The binder covers a largely hydrophobic surface on a coenzyme Q-binding protein COQ10 START domain-containing protein from Oxalobacteraceae. Two phenylalanine-rich loops and a helical stretch form this surface, and the 73-residue minibinder lays two helices against it.

Target sequence: MRVQHSVASTVVQANAQRIHRDGQSFFEVYATGFTTATHDQVWATLTDYESLANFVPDLVYSRVISRSGMVSMVEQASRAGTMFFAPLVRMLVRIEEEPQSTITVSQESGDMQHYTARWELEPASQGDGAQGTRIVFAGELEPRFFIPAFIGQPVVQANVRQMVESVIKEIERRTRH

Starting binder sequence: SDELRELLDEFLDWVAELVVDRGGELTEEQFRQLYRLFLEVARAHGFDDEDVEFEAFKAALRRFIREHRRRRQ

Computed backbone of the complex, before any changes:
């Protein structure tokens, strides 16, 4: 495995784009952030699925239904869909873990047409040389109805930026002990 | 501005189609949620959220819904 040395930004960056591919239309989103927390500390927070709703805005609940090996089935609901005349976006997600490296998420059933996401942890340093962890989020979000790009791109971008910011804030809160 | 009006019209056209497809009436809270969404979208496109008042937005959305319902007859 190749370890990449990178200088991370202290500001969470996010970008979302409408993608048209093979007759499908969906939003592709990427976000990155940095923390001086270790991979272990980052991993412990990201895999604390039962607590996510305590610190991720718009996430109403996140409940582990089952776990077998590195796969968890998690029931989640988010307020981010209320603008579409439904109170919540509900999903049963399948989460696969590659410890301290990668979390892969996909909707097994729920209110999206298609949803996949991936969290990746990478070693990184700040411009002052402080060592830490770069967190990368990537996702593909396909709603069950058409959302114009001029609406969906800024909304998805803002929601994902806020989610990653909230995760980093909670990681750093936990590590200040 | 003409650009903000075009953005509003595209937004209202999309929302009106969704409302007609769903059926029923919008609540006051749903009007406010849609207004806040429009302001977020407008801000992302470089417009200040103070350019369109809520009551003007609501009246415009009602007009678009009526027009879309008429087209479905």
């Amino acid at each position: 495995m190749r370890v990449q040395h990178s200088v991370a930004s202290t500001v969470v960056q996010a970008n979302a784009q409408r993608i048209h591919r093979d007759g499908q239309s969906f939003f592709e989103v990427y976000a990155t952030g940095f923390t001086t927390a270790t991979h272990d500390q980052v991993w412990a927070t990201l895999t604390d699925y039962e607590s996510l709703a305590n610190f991720v805005p718009d996430l109403v609940y996140s409940r582990v239904i089952s776990r077998s090996g590195m796969v968890s089935m998690v029931e989640q609901a988010s307020r981010a869909g209320t603008m579409f005349f439904a109170p919540l976006v509900r999903m049963l997600v399948r989460i696969e873990e590659e410890p301290q490296s990668t979390i892969t998420v996909s909707q097994e059933s729920g209110d999206m047409q298609h949803y996949t996401a991936r969290w990746e942890l990478e070693p990184a340093s700040q411009g002052d040389g402080a060592q830490g962890t770069r967190i990368v989020f990537a996702g593909e979000l396909e709603p069950r109805f058409f959302i114009p790009a001029f609406i969906g791109q800024p909304v998805v971008q803002a929601n994902v930026r806020q989610m990653v910011e909230s995760v980093i804030k909670e990681i750093e809160r936990r590590t200040r002990h | 501005s003409d650009e903000l009006r075009e953005l509003l019209d595209e937004f209202l056209d999309w929302v009106a189609e969704l409302v007609v497809d769903r059926g029923g009436e919008l609540t006051e809270e749903q009007f406010r949620q849609l207004y806040r969404l429009f302001l977020e979208v407008a801000r992302a496109h470089g417009f200040d959220d103070e350019d369109v008042e809520f009551e003007a937005f609501k009246a415009a959305l009602r007009r678009f819904i009526r027009e879309h319902r008429r087209r479905r007859q």

The target's loops contribute T82 to F85 and the region around F146 to P148, and its helical stretch presents F150, I151, P154, V155 and A158. Residues numbered 82 or higher belong to the target, and all others named here belong to the binder. All structures and binding effects are computed, not measured.

### Candidate 1

L7->V/E40->V ranks about level with the starting design, which remains the current lead. In the binder's first helix, shortening L7 nearly removes its contact with target F150. In the second, V40 packs against target P154 and V155, where glutamate only grazed V155 and A158. Binder W14 and H45 lose their hydrogen bonds to the target backbone, so gains and losses may cancel.

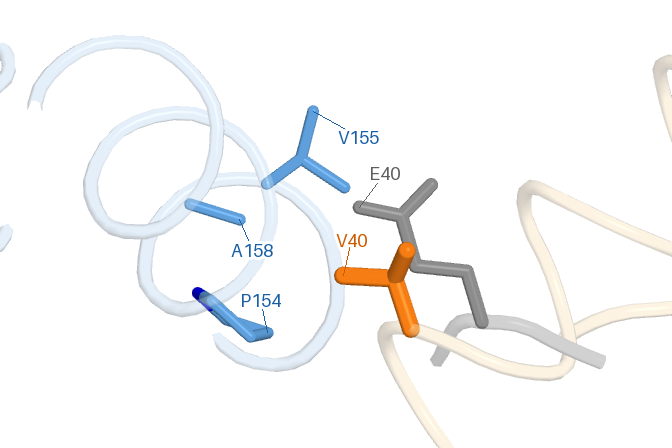
E40->V beside target P154, V155 and A158, with the old side chain gray, the new one orange and target residues blue. These views use one predicted model apiece and draw its polar contacts as dashes; the text goes by what most predictions agree on, which may be fewer bonds.

### Candidate 2

Q30->E/L37->I is predicted to weaken binding greatly and is dropped. Both second-helix residues originally make marginal contact, Q30 with target F85 and L37 with M83 and V155. The candidate cannot be placed reliably on the target, so contacts do not explain the loss.

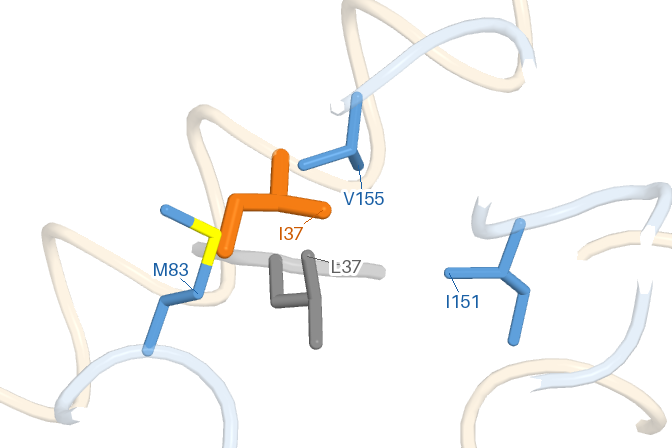
L37->I with target M83, I151 and V155.

### Candidate 3

W14->L/Q30->I ranks lower and is not kept. From the first helix, W14 reaches target F84, I147, P148 and I151 and hydrogen-bonds to the backbone of F146. Leucine holds no consistent contact, and the binder sits differently, with position 30 moving from near F85 onto F150. The large ring may help fix the binder's orientation, although neither mutation is tested alone.

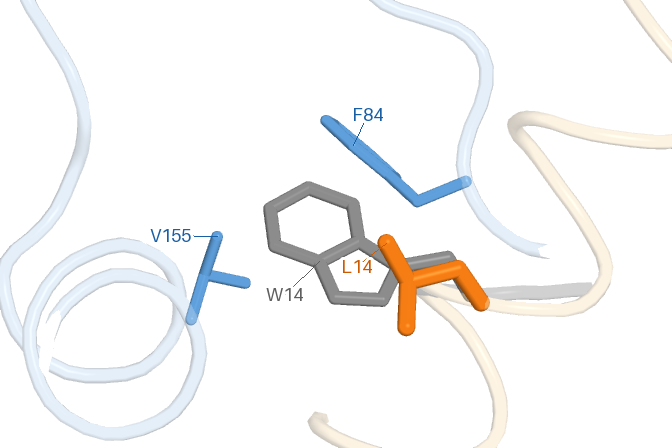
W14->L with target F84 and V155, the old binder superimposed on the new pose.

### Candidate 4

E10->A/W14->F is predicted to strengthen binding and becomes the current lead. A10 rests against target F150 as glutamate did, and F14 keeps the packing with F84, I147, P148 and I151. The hydrogen bonds from binder positions 14 and 45 to the target backbone disappear, as does L18's contact with F145, so these appear dispensable. The gain could reflect a better-fitting ring, removal of a charge beside F150, or both.

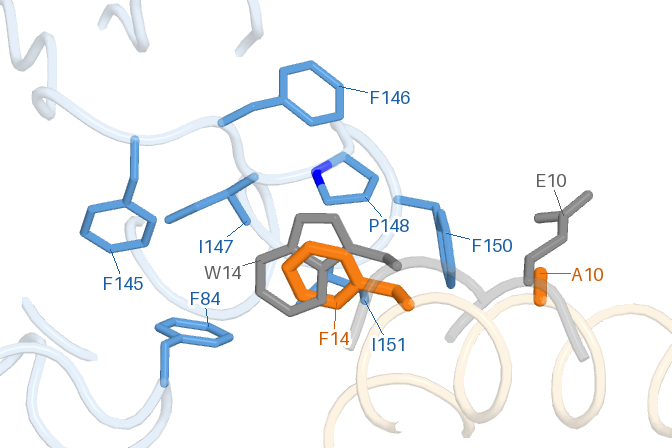
E10->A/W14->F amid target F84, F145 to P148, F150 and I151.

### Candidate 5

With L37->I/E40->I the modelled interface improves, and both mutations join the current lead. E40 only skimmed target A158, whereas I40 covers P154 and V155. Position 37 keeps M83 but gives up F84, and binder H45 leaves F150. Nonpolar packing at 40 is a plausible source of the gain, but similar contacts brought no net benefit in candidate 1, so the credit stays with the pair. The tolerance of I37 here casts suspicion on Q30->E in candidate 2, though the backgrounds differ.

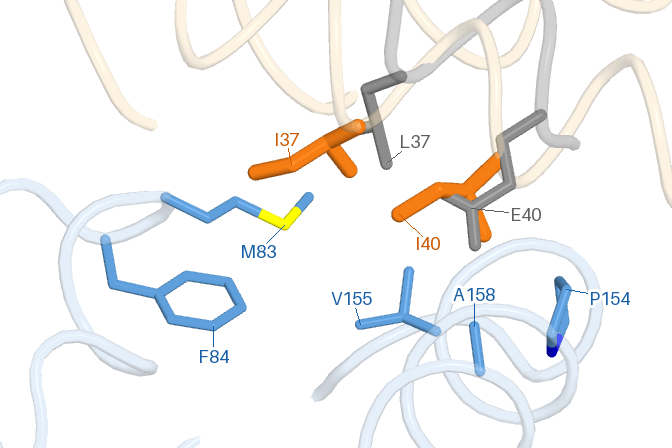
L37->I/E40->I with target M83, F84, P154, V155 and A158.

### Candidate 6

L18->I/V41->H ranks far lower and is discarded. In the current lead, L18 lies on target F84 and F85, and V41 on F150 and I151. The binder now adopts another orientation, with I18 on I151 and H41 on F85. A larger, polar histidine may fit poorly in valine's nonpolar site, though the altered branching at 18 could also contribute.

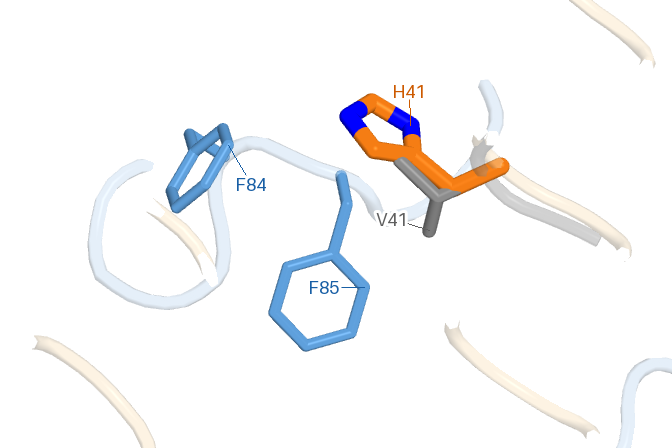
V41->H with target F84 and F85, the old binder superimposed on the new pose.

### Candidate 7

The predicted effect of A10->W/F14->I is strongly negative, and the current lead stands. Beforehand, A10 meets target F150 and F14 spans F84, P148 and I151. Afterwards, no dependable binding arrangement emerges. Crowding by tryptophan and loss of the ring at 14 are both possible causes.

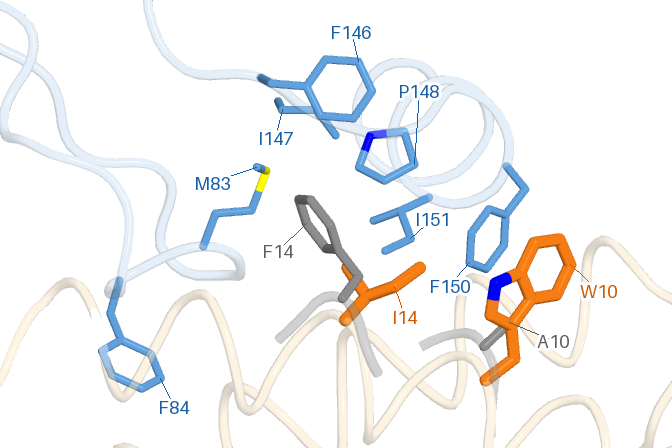
A10->W/F14->I among target residues including F84, P148, F150 and I151.

### Candidate 8

With F14->Q/Q33->L the modelled interface deteriorates sharply, and neither mutation is retained. Q14 keeps target P148 and reaches F150 but loses F84 and I151. L33 still touches target T82 but cannot form glutamine's hydrogen bond to it. Each mutation plausibly mismatches its site, one putting an amide among hydrophobic groups and the other removing a polar partner.

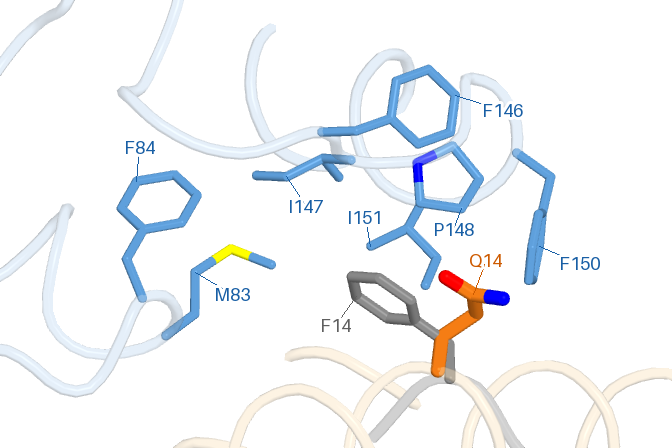
F14->Q among target residues including F84, P148, F150 and I151.

### Candidate 9

V19->L/L26->E leaves predicted binding essentially unchanged and is not adopted. V19 and the binder's loop residue L26 both lean on target F85, while neither replacement maintains a target contact. Binder F14 now reaches F85 and R22 hydrogen-bonds to its backbone, which may compensate.

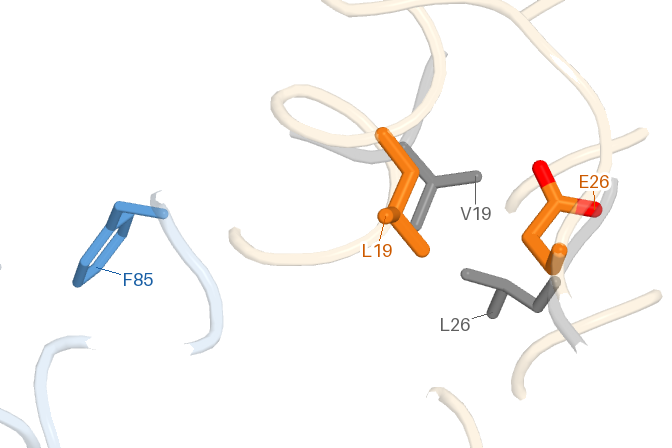
V19->L/L26->E with target F85.

### Candidate 10

L18->V/V19->A ranks about the same as the current lead, which is kept. Both smaller side chains still reach target F85. Position 18 loses F84, while binder F14 gains F146. This end of the first helix seems to tolerate smaller nonpolar residues.

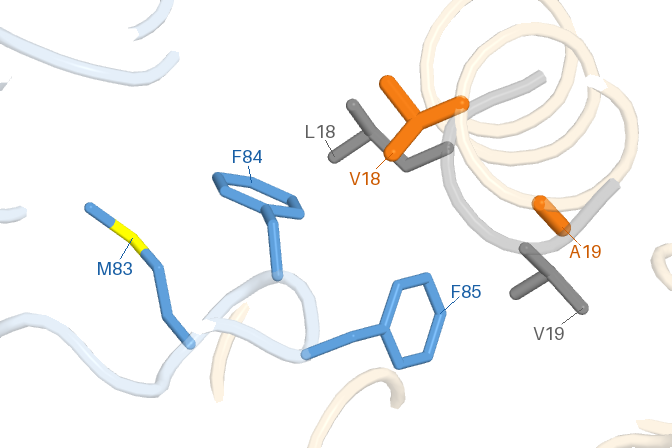
L18->V/V19->A beside target M83, F84 and F85.

### Candidate 11

F11->I/L18->R is predicted to weaken binding severely and is set aside. F11 normally sits against target I151, and L18 against F84 and F85, but this candidate's placement is too uncertain to assign contacts. Arginine would bring a charge into a nonpolar cluster, and isoleucine lacks phenylalanine's reach, so either could be responsible.

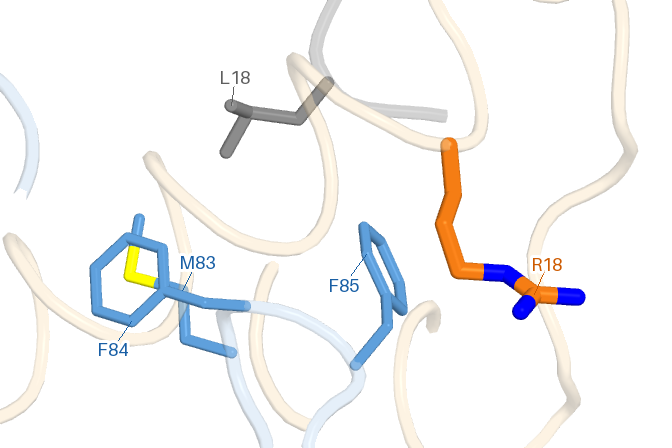
L18->R with target M83, F84 and F85, the candidate superimposed on the earlier design's pose.

### Candidate 12

R22->E/I37->Y ranks far lower and is not carried forward. Glutamate loses the contact R22 made with target F85. Tyrosine retains I37's partner M83 and adds F146, I147 and P148, but with the binder repositioned. The ring may be too bulky for the original arrangement, or the loss at 22 may outweigh the new packing.

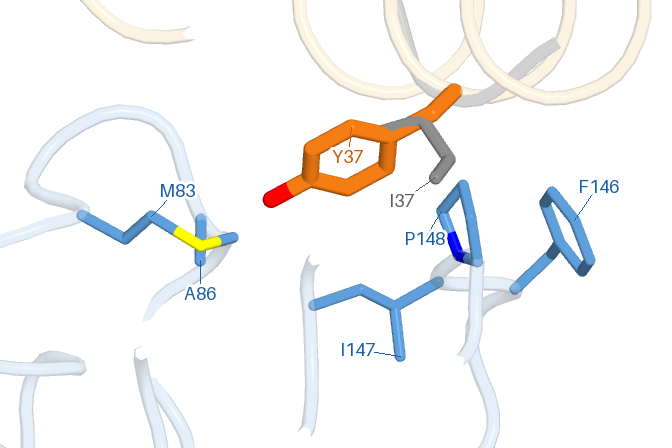
I37->Y with target M83, A86 and F146 to P148, the old binder superimposed on the new pose.

### Candidate 13

A10->I/Q30->V has a negative predicted effect, leaving the current lead in place. I10 contacts target F150 as alanine did, and V30 settles against F85, which glutamine only brushed. Binder L18, Q33 and H45 also gain packing on target F145, T82 and F150, respectively. These contacts do not account for the decline.

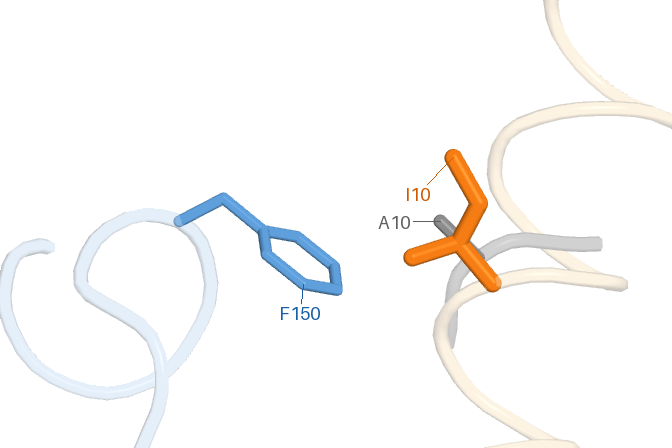
A10->I beside target F150.

### Candidate 14

With F14->E/L34->R the modelled interface deteriorates, and the pair is dropped. Position 14 trades target F84 for F150 while keeping P148 and I151, and position 34 keeps F85 but loses M83. Binder F11 and V15 replace V19, R22 and L26 around F85. The cost of stripping water from charged groups against a hydrophobic surface is a likely explanation.

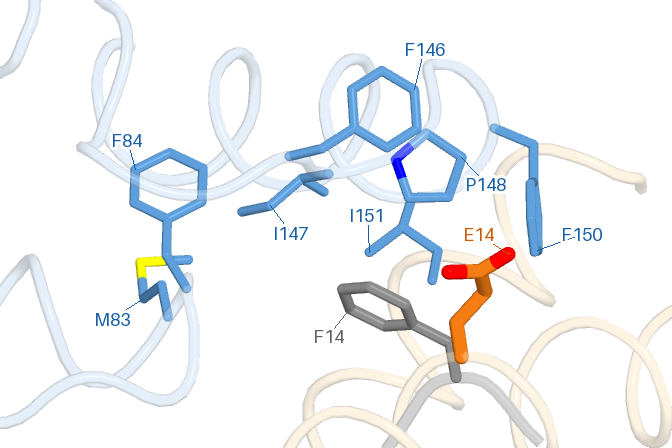
F14->E among target residues including F84, P148, F150 and I151.

### Candidate 15

V19->H/R22->L is predicted to weaken binding greatly and is not kept. H19 stays on target F85 as valine did, but L22 loses arginine's contact with that ring, and binder L26 shifts from F85 to F84. Arginine's long chain and flat, charged tip may suit the aromatic ring better than leucine does, though a polar residue at 19 could also be costly.

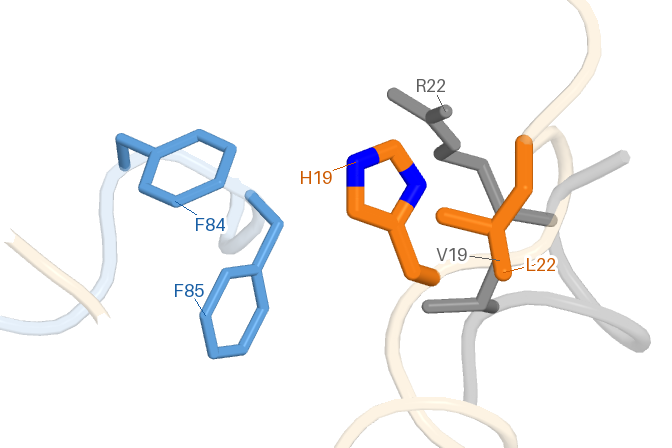
V19->H/R22->L with target F84 and F85.

### Candidate 16

R22->P/I40->M ranks lower, so the current lead is unchanged. Methionine preserves I40's contacts with target P154 and V155 and extends to A158. Position 22 again loses F85, as does binder L26, which joins Q30 and L34 against F84. Proline lacks arginine's reach and may disturb the first helix, possibly masking any benefit at 40.

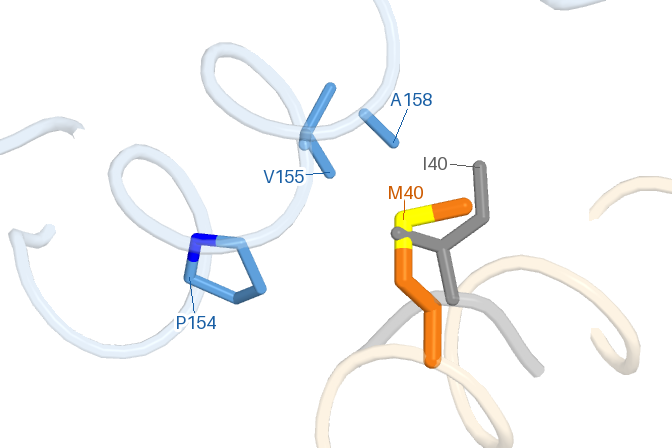
I40->M beside target P154, V155 and A158.

### Candidate 17

The predicted effect of F11->I/A44->L is strongly negative, and the candidate is discarded. In the current lead, F11 meets target I151 and A44 meets P154, whereas the mutated binder has no trustworthy placement. F11->I also appears in candidate 11, which suggests that the ring matters, but leucine could equally overcrowd the space beside P154.

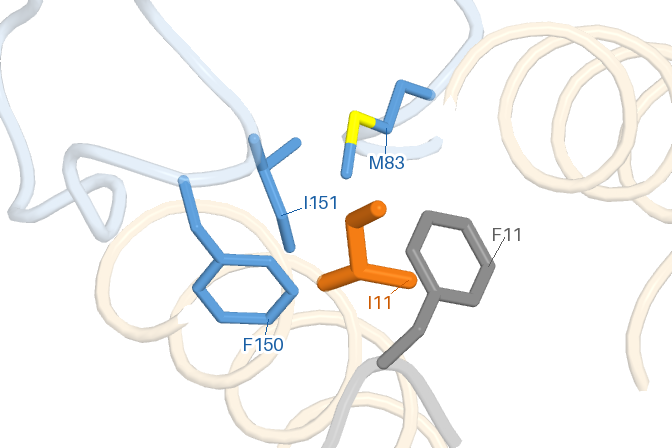
F11->I with target M83, F150 and I151, the candidate superimposed on the earlier design's pose.

### Final design

The best design overall is candidate 5, which carries E10->A/W14->F/L37->I/E40->I. It ranks far higher than the starting design, and its interface is predicted with confidence.

Final binder sequence: SDELRELLDAFLDFVAELVVDRGGELTEEQFRQLYRIFLIVARAHGFDDEDVEFEAFKAALRRFIREHRRRRQ

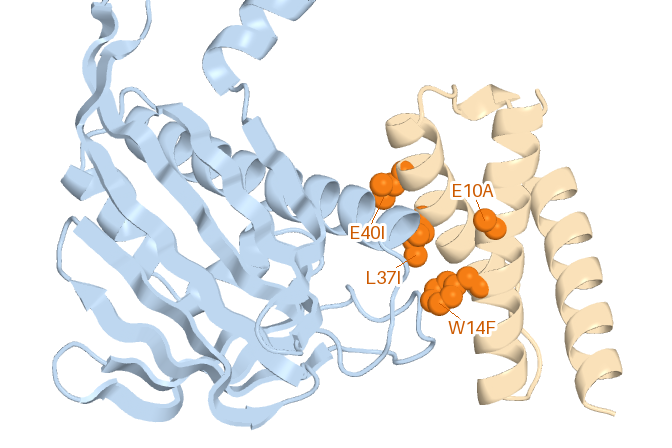
The final complex, with the target pale blue, the binder pale orange and side chains that differ from the start shown as orange spheres.

The predictions favor a mostly nonpolar binder face with side chains sized to their sites. On the first helix, F14 bridges target F84, P148 and I151, F11 supports it at I151, and L7 and a small A10 cover F150. On the second, they favor aliphatic residues: L34 and I37 at target M83, I40 over P154 and V155, V41 against F150 and I151, and a small A44 beside P154.

Around target F85, the predictions favor a nonpolar residue at binder position 18 and arginine at 22, since every candidate replacing R22 loses that contact and ranks lower. There is some latitude nearby, as 18 and 19 can shrink together and 26 accepts glutamate alongside L19. Binder Q33 supplies a hydrogen bond to target T82 that appears worth keeping.

Because the mutations come in pairs, preferences at individual positions remain inferences. Within that limit, the predictions disfavor removing the aromatic rings at binder positions 11 and 14, placing polar or charged groups at 14, 18, 34 or 41, and adding bulk at 10, 37 or 44, even when the result touches more of the target.